How a nanobody meets a helix and a strand on an ABM domain

The most distinctive residue at this site is an arginine on a target helix. It is positively charged, yet it also lies against aromatic rings, so a binder can approach it through charge or through flat surface. Around it are a lysine and greasy helix residues, with a strand alongside. The target is an ABM domain-containing protein from Alphaproteobacteria; the binder is a nanobody. Every verdict on binding here comes from a predicted interface, and the structures are modelled too; nothing has been measured.

Target sequence: MILIEGTVRIPPANLEKARGVMEQMIRASRAEAGCIDYAYSVDVLDPGLIRVNERWESREALAAHFKTAHMATWRSFFPELGITDRSLRLYEADPEPI

Starting nanobody: QVQLVESGGGVVQTGDSLMLSCTVSGHIFNIIEMGWFRQTPRKQREFVAAIIVDDDHTIYGNSVKGRFTVSRDNAKNMVYLRMNSLKPEDTAVYFCAVEQITPETTRGGVIIFYWGQGTQVTVSS

In silico complex, binder last:
């Protein structure tokens, strides 16, 4: 399993403008083969901080995700939306029950 | 960190061809994607083309499909954009972009996306 987690920063004034673009990216990503989970969340204590969480079945599934048109479109919006301070990490991990 | 320098821009006529180059230098670890975007004064930045490093899979924006070709030279860390049958609508600043994974552990890393400074392409009618 591949876990991607981290944060991006967006000016809070741009959140409404970003909503539609983020929704489109999330919906398209969740429909991909091998996507286990894909989510963007606003931090309750910091409205300019978006938490990113993704889970993919395999590196092959993630590689296919990088080949999608919706990924390329999403990246093209970063300058306009003021998305900065991208701090994403990739982990290869096998989840265990607690 | 990583630096991207575009070249090959200029002024051409409708129907002409042009090739853009981007040199990737600095702290290169594991590039996963290389590509091109463009920006006009009146529109948002538009995706043009990308190449995925693991199998050279190529992706094109609808407006350039069939006219533009993206390619790379792994030995030189370069990505190219061959633009054929140019139209006035292709006039834009073209940006090179790269995504890489910088290792932190044997099973994980940091994902970093880089933009170039851009090169102007102008297509006269």

Numbering runs sequentially along each chain. The arginine is the target's Arg75. In the starting model, binder residues Glu33 (CDR1) and Glu99 (CDR3) form salt bridges with it, while Phe37 and Phe113 lie against it. In CDR2, Asp55 pairs with the target's Lys67. The CDR3 backbone hydrogen-bonds to the target strand at Leu88, Leu90 and Glu92. Each mutant below is compared with the incumbent, the best design so far.

The first mutant carries four edits: Glu33 to Trp, Pro103 to Arg, Gly108 to Ser and Val110 to Glu. Glu33 holds its salt bridge to Arg75, Pro103 has no steady contact, Gly108 only brushes Leu90 and Tyr91, and Val110 rests on Arg89. Taken together, the edits appear to favor binding strongly, by prediction, and all four carry forward. Trp33 now lies against Arg75, Ser108 against Tyr91, and the unedited Trp115 against Pro79; Arg103 finds no steady partner and Glu110 makes only light contact. Trp33 may help by offering Arg75 a broad aromatic face, but the edits came together and none can be credited alone.

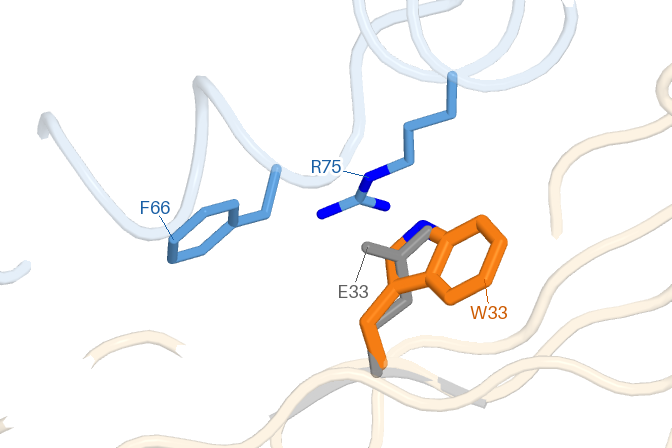
Binder edit Glu33 to Trp, old side chain gray and new one orange, with target residues Phe66 and Arg75 in blue. Throughout, dashed lines are the polar contacts of just the one model drawn; only those that persist from model to model count as bonds in the text.

Next come Ile32 to Met, Ile59 to Phe, Gly109 to Arg and Glu110 to Ala. Ile32 touches the target's Phe66, Ile59 touches Lys67, Gly109 gives a backbone hydrogen bond to Leu90, and Glu110 grazes Leu88 and Arg89. Evaluated for its effect on binding, this mutant gets a predicted call of strongly unfavorable, and the incumbent stays. Met32 keeps Phe66, Arg109 keeps the backbone bond, and Ala110 rests on Arg89, but Phe59 shifts from Lys67 to Ala72. The listed contacts do not explain so large a drop.

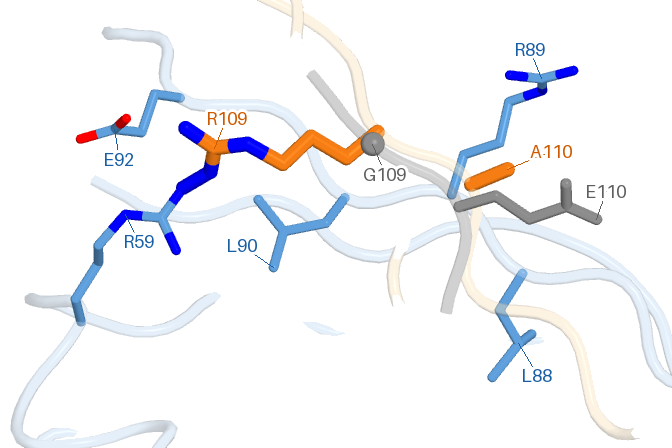
Binder edits Gly109 to Arg and Glu110 to Ala, with target residues Arg59, Leu88, Arg89, Leu90 and Glu92.

Another mutant pairs Glu104 to Pro with Phe113 to Ile, both in CDR3. Glu104 forms a salt bridge with the target's Arg89, and Phe113 lies against Arg75. Introduce both and what you get is a large predicted decline in binding, so neither is kept. Pro104 has no steady contact, though Glu110 takes over the salt bridge to Arg89. Ile113 reaches Arg75, Phe78 and Arg86, while Trp115 loses Pro79. Ile113 lacks an aromatic ring, which may matter beside Arg75, but the contacts do not settle it.

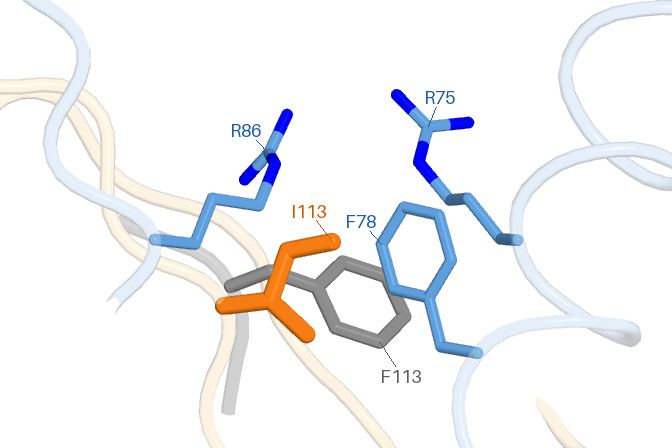
Binder edit Phe113 to Ile, with target residues Arg75, Phe78 and Arg86.

Four edits follow: Trp33 to Ser, His57 to Phe, Glu110 to Pro and Ile111 to Leu. Trp33 covers Arg75, His57 touches Lys67, Glu110 makes light contact, and Ile111 sits on Ile4 and Leu90 while its backbone bonds to Leu88. The mutant's predicted affinity probably sinks far below the incumbent's, which stands. Phe57 still meets Lys67, Pro110 still grazes the strand, and Leu111 keeps its contacts and adds Leu88. Ser33, however, reaches nothing steadily, and Trp115 loses Pro79. Serine is probably too small to replace the tryptophan's surface.

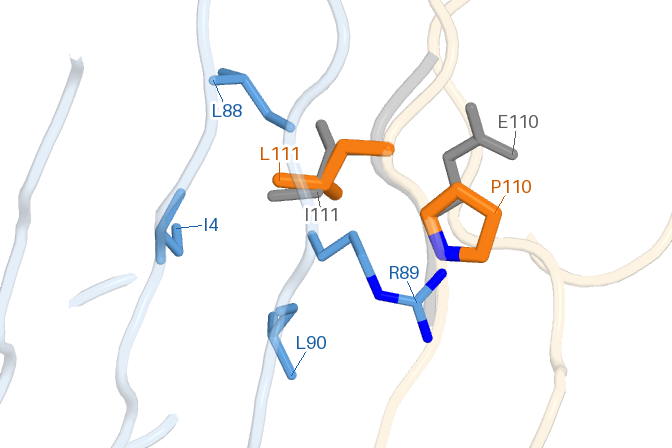
Binder edits Ile111 to Leu and Glu110 to Pro, with target residues Ile4, Leu88, Arg89 and Leu90.

Now Asp55 to His is tried with Glu104 to Asp. Asp55 pairs with the target's Lys67, and Glu104 with its Arg89. Taken together, these edits appear to disfavor binding strongly, by prediction, and are dropped. Asp104 keeps its salt bridge, but His55 has no steady contact, Ile52 loses Phe66, and the binder's Arg103 comes near the target's Arg59, a like charge. Losing the negative charge opposite Lys67 is a plausible part of the cost.

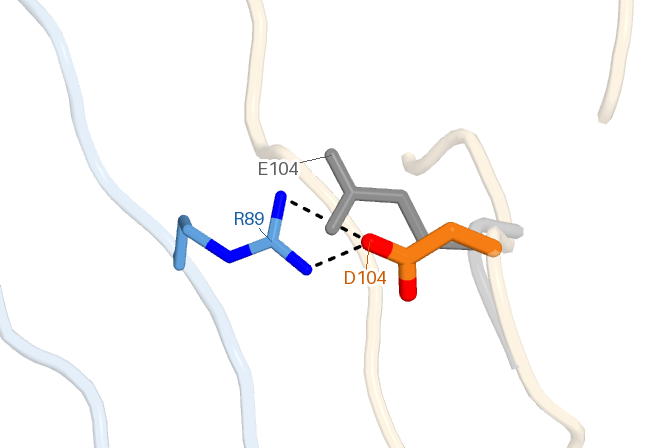
Binder edit Glu104 to Asp, with target residue Arg89.

The following mutant combines Trp33 to Ile with Glu104 to Met. In the incumbent, Trp33 lies on Arg75 and Glu104 forms its salt bridge with Arg89. The predicted effect on binding is called strongly unfavorable, and the incumbent remains. Ile33 turns to Phe66 instead of Arg75, Met104 touches Arg89 without a charge to offer it, and Ile52 loses Phe66. The lost charge pairing may contribute, though the two edits cannot be separated.

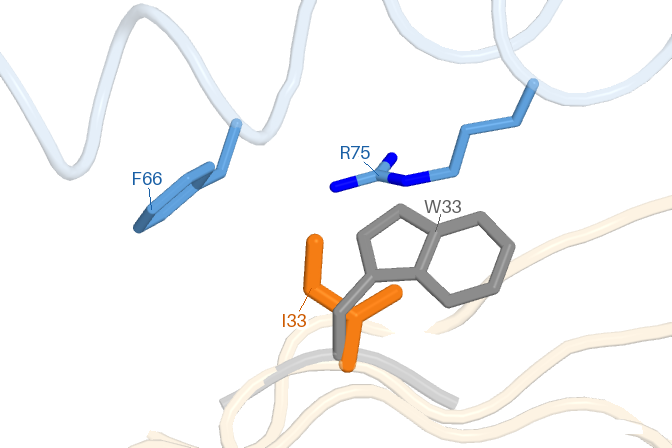
Binder edit Trp33 to Ile, with target residues Phe66 and Arg75.

Gly109 to Arg returns, this time beside Ile111 to Val. Gly109 bonds through its backbone to Leu90; Ile111 does the same to Leu88 and rests its side chain on Ile4 and Leu90. Introduce this pair and what you get is a large predicted decline in binding, so the incumbent is unchanged. The model does not place this complex reliably, so its new contacts cannot be read. A bulky, charged arginine in place of glycine may be hard to accommodate.

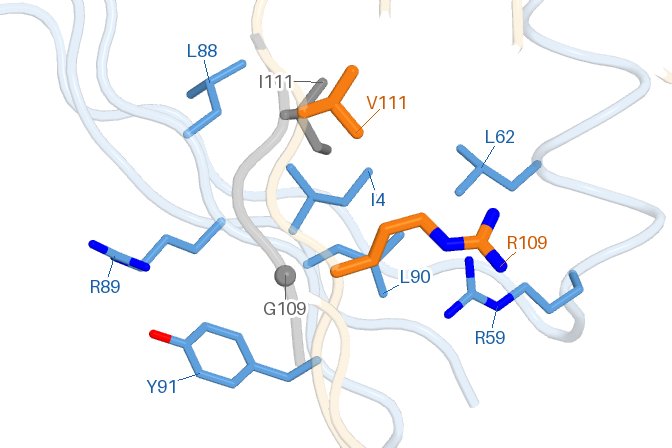
Binder edits Ile111 to Val and Gly109 to Arg, laid onto the earlier design's pose, with target residues Ile4, Arg59, Leu62, Leu88, Arg89, Leu90 and Tyr91.

The next edits are Glu99 to Lys and Phe113 to Tyr. Glu99 forms salt bridges with the target's Arg75 and Arg86, and Phe113 lies against Arg75. The mutant's predicted affinity probably sinks far below the incumbent's, and both edits are set aside. Again the modelled placement is too uncertain to give contacts. Lysine would set a positive charge where two arginines had a negative partner, a likely source of repulsion.

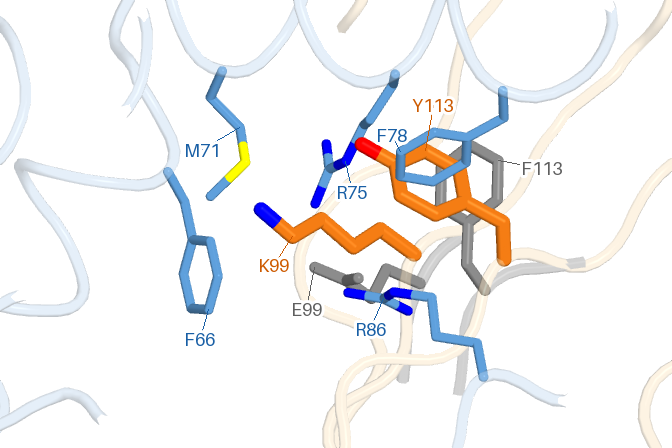
Binder edits Phe113 to Tyr and Glu99 to Lys, laid onto the earlier design's pose, with target residues Phe66, Met71, Arg75, Phe78 and Arg86.

Trp33 to Glu, which restores the starting residue, is joined by Phe113 to Gln. Both incumbent side chains lie against Arg75. Taken together, the edits appear to disfavor binding strongly, by prediction, and neither is kept. Glu33 regains its salt bridge to Arg75 and Asp54 gains one to Lys67, but Gln113 has no steady contact, Ile52 loses Phe66, and Trp115 loses Pro79. The new charge pairs apparently do not repay the lost aromatic and greasy surface.

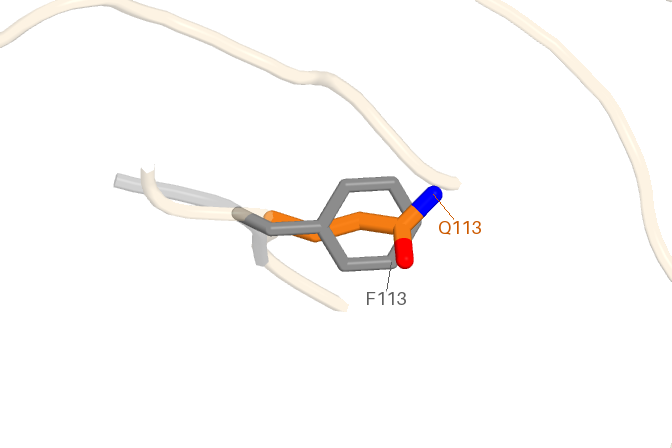
Binder edit Phe113 to Gln, the old binder laid onto the new pose, with no target residue close enough to be drawn.

A gentler-looking pair is Trp33 to Val and Ile52 to Leu. Trp33 covers Arg75, while Ile52 touches both Phe66 and Lys67. On its predicted effect on binding, the call is strongly unfavorable, and the incumbent holds. Val33 only grazes Arg75, Leu52 keeps Lys67 but not Phe66, and Arg103 again nears the target's Arg59. Valine is probably too small to cover the arginine as tryptophan does.

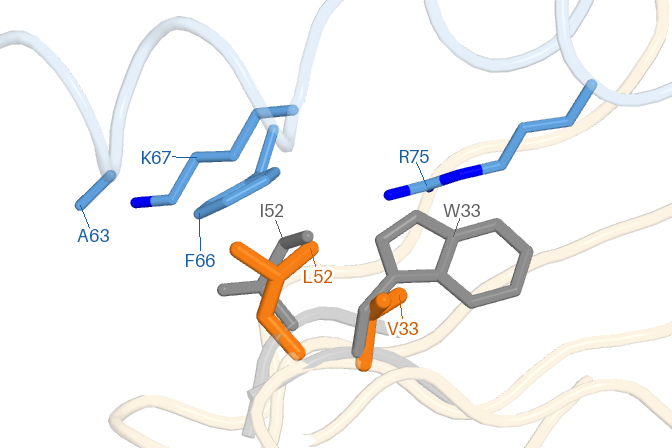
Binder edits Ile52 to Leu and Trp33 to Val, with target residues Ala63, Phe66, Lys67 and Arg75.

Ile111 to Leu comes back, now with Thr106 to Pro. Thr106 barely meets Glu92; Ile111 rests on Ile4 and Leu90 and bonds through its backbone to Leu88. Introduce these two and what you get is a plain predicted improvement in binding, so both join the incumbent. Leu111 keeps the backbone bond and sits on Ile4 and Leu88, Pro106 touches as lightly as before, and Ile101 now reaches Leu90. Yet Trp33 loses Arg75, and Arg103 nears the like-charged Arg59. The contacts do not say which edit helps.

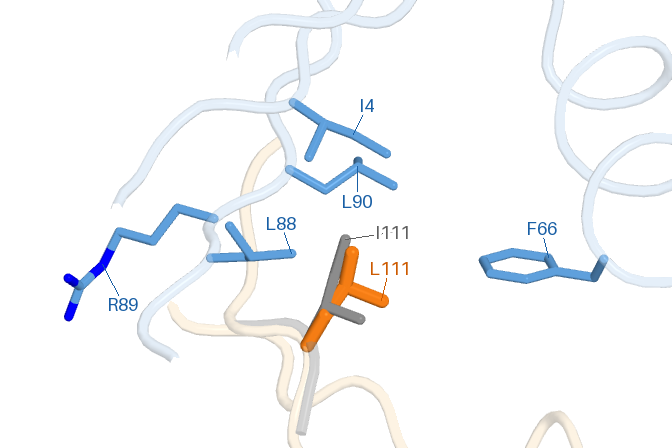
Binder edit Ile111 to Leu, with target residues Ile4, Phe66, Leu88, Arg89 and Leu90.

Four edits come next: Ile59 to Ala, Ile101 to Glu, Arg107 to Met and Ser108 to Ala. Ile59 touches Lys67, Ile101 touches Leu90, and Ser108 touches Tyr91. Arg107 rests on Glu92 and bonds to its backbone through both its own backbone and its side chain. The mutant's predicted affinity probably sinks far below the incumbent's, and no edit is kept. Ala59 loses its contact, Glu101 pairs with the target's Arg59, Met107 keeps all but the side-chain bond, and Ala108 stays on Tyr91. Trp33 regains Arg75, Leu111 reaches Leu90, and Trp115 reaches Phe78. Methionine's lack of charge beside Glu92 may count against it.

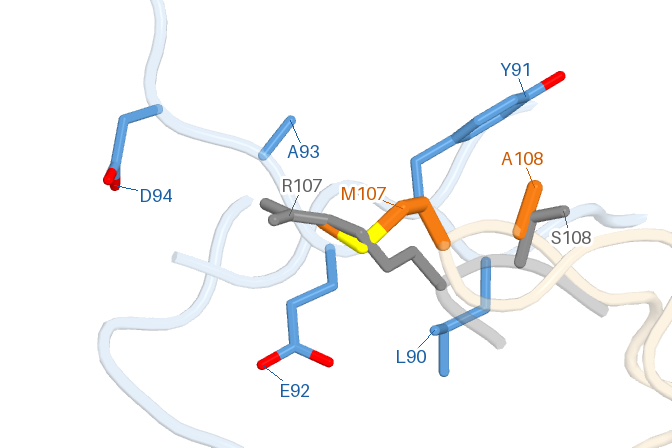
Binder edits Arg107 to Met and Ser108 to Ala, with target residues Leu90, Tyr91, Glu92, Ala93 and Asp94.

Glu110 to Gly and Phe113 to His are tried together. Glu110 lightly touches Ser87, Leu88 and Arg89; Phe113 lies against Arg75. Taken together, they appear to disfavor binding strongly, by prediction, and the incumbent stays. Gly110 still grazes Leu88 and Arg89, and His113 touches Arg75 and Arg86, with a hydrogen bond to the latter. Trp33 regains Arg75 and Leu111 gains Arg89 and Leu90, while Ile52, Ile101 and Trp115 lose Phe66, Leu90 and Pro79 respectively. This mixed exchange does not explain the size of the fall.

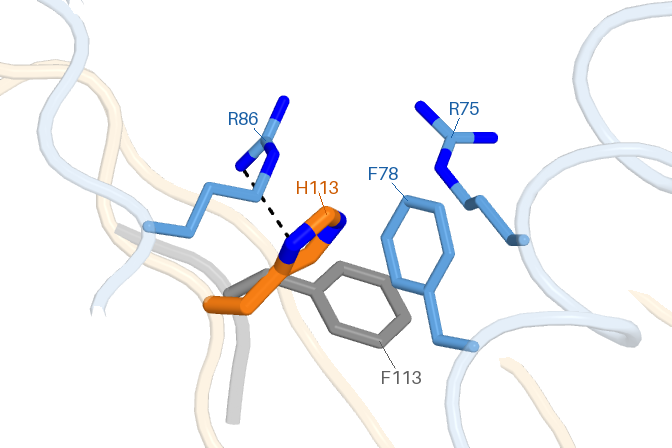
Binder edit Phe113 to His, with target residues Arg75, Phe78 and Arg86.

Another set is Asp55 to Thr, Ile101 to Val, Glu110 to Asp and Leu111 to Asn. Asp55 pairs with Lys67, Ile101 touches Leu90, Glu110 makes light strand contacts, and Leu111 sits on Ile4 and Leu88 with its backbone bond. The predicted effect on binding is called strongly unfavorable, and all four are discarded. The modelled pose is not dependable enough to list contacts. Polar asparagine is probably a poor match for the greasy patch that leucine occupied.

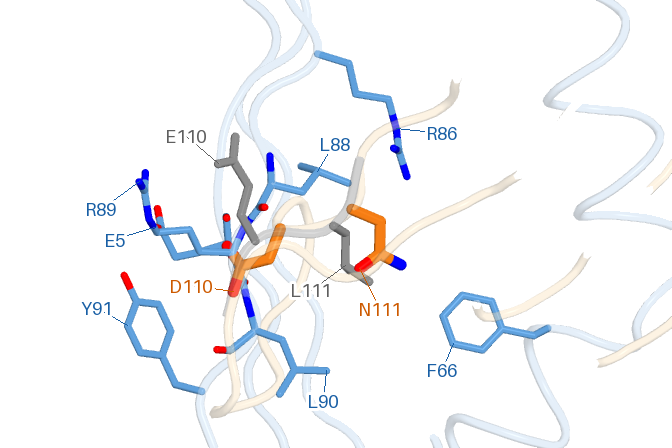
Binder edits Leu111 to Asn and Glu110 to Asp, laid onto the earlier design's pose, with target residues Glu5, Phe66, Arg86, Leu88, Arg89, Leu90 and Tyr91.

Val53 to Pro, in CDR2, is paired with Ile112 to Val, in CDR3. Val53 has no steady contact, and Ile112 barely meets Arg86. Introduce both and what you get is a plain predicted improvement in binding, so both carry forward. The edited residues touch no more than before. Trp33, however, now covers Phe66 and Arg75 and its side chain hydrogen-bonds to the backbone of Phe66. Ile101 loses Leu90, Arg107 keeps only its backbone bond to Glu92, and Arg103 moves away from Arg59. Any benefit is probably indirect, and its source is unresolved.

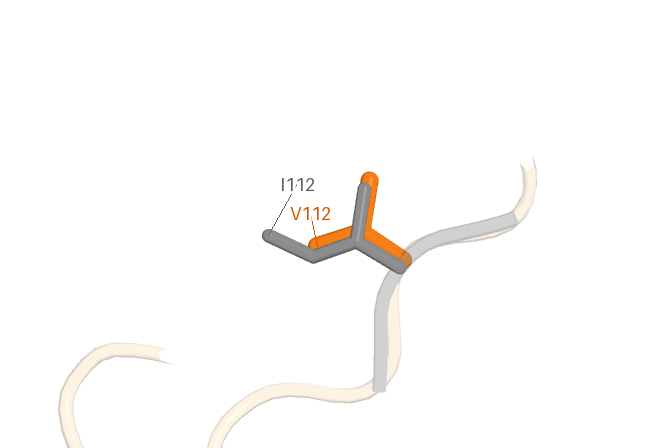
Binder edit Ile112 to Val, with no target residue close enough to be drawn.

The next mutant has Asp55 to Glu, Ile59 to Met, Arg107 to His and Phe113 to Glu. Asp55 pairs with Lys67, Ile59 touches Lys67, Arg107 bonds through its backbone to Glu92, and Phe113 lies on Arg75 and Phe78. The mutant's predicted affinity probably sinks far below the incumbent's, which remains in place. Glu55 and His107 keep those bonds, and Met59 makes only light contacts. Glu113 pairs with Arg86, but Phe37 loses Arg75 and Ser76, and Trp33 loses its hydrogen bond. A charge at position 113 probably cannot replace the phenylalanine's greasy surface beside Phe78.

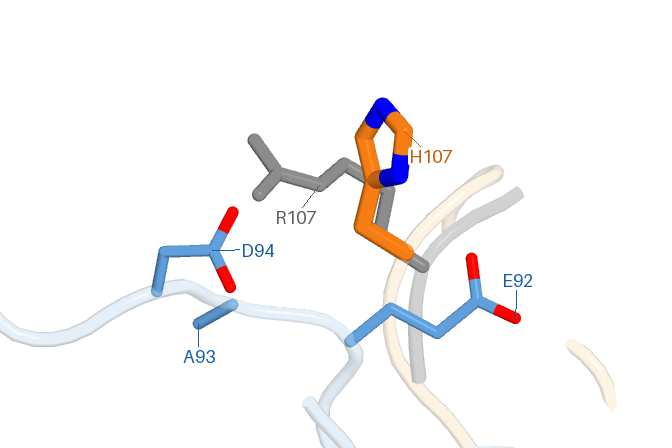
Binder edit Arg107 to His, with target residues Glu92, Ala93 and Asp94.

The overall best is therefore the incumbent with Pro53 and Val112, predicted to bind far better than the starting design.

Final nanobody: QVQLVESGGGVVQTGDSLMLSCTVSGHIFNIIWMGWFRQTPRKQREFVAAIIPDDDHTIYGNSVKGRFTVSRDNAKNMVYLRMNSLKPEDTAVYFCAVEQITRETPRSGELVFYWGQGTQVTVSS

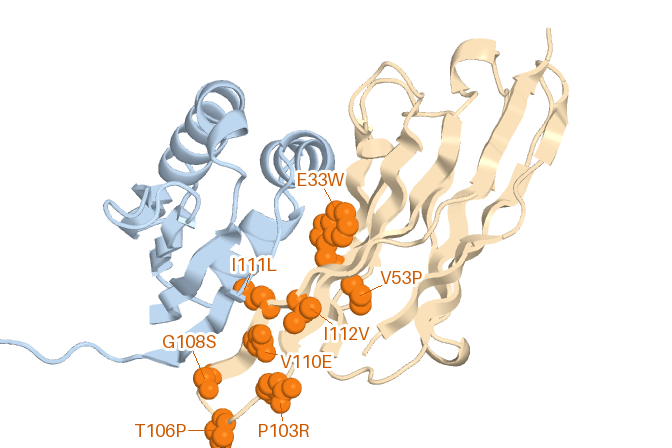
The whole final complex, target pale blue and binder pale orange, with side chains that differ from the start as orange spheres.

What this target wants, as far as the predictions favor anything, is aromatic surface and negative charge around Arg75. They favor Trp at 33 and Phe at 113; every replacement tried at either position belonged to a losing mutant, though always with other edits. Keep an acid at 99 facing Arg75 and Arg86, and avoid lysine there. Asp55 suits Lys67; even Glu, which keeps the pairing, came in a losing set. Greasy Ile52 and Ile59 complete the helix side.

On the strand side, the predictions favor Gly109 and a greasy residue at 111, with Leu in the final design. Leu appeared in both a losing and a winning mutant, so its own effect is open; avoid Asn there, and Arg at 109, with the same caution about combined edits. Arg107 is also worth keeping, while Ser108 offers a small contact to Tyr91. Lastly, a new salt bridge is no guarantee: several losing mutants gained one while giving up aromatic or greasy contact.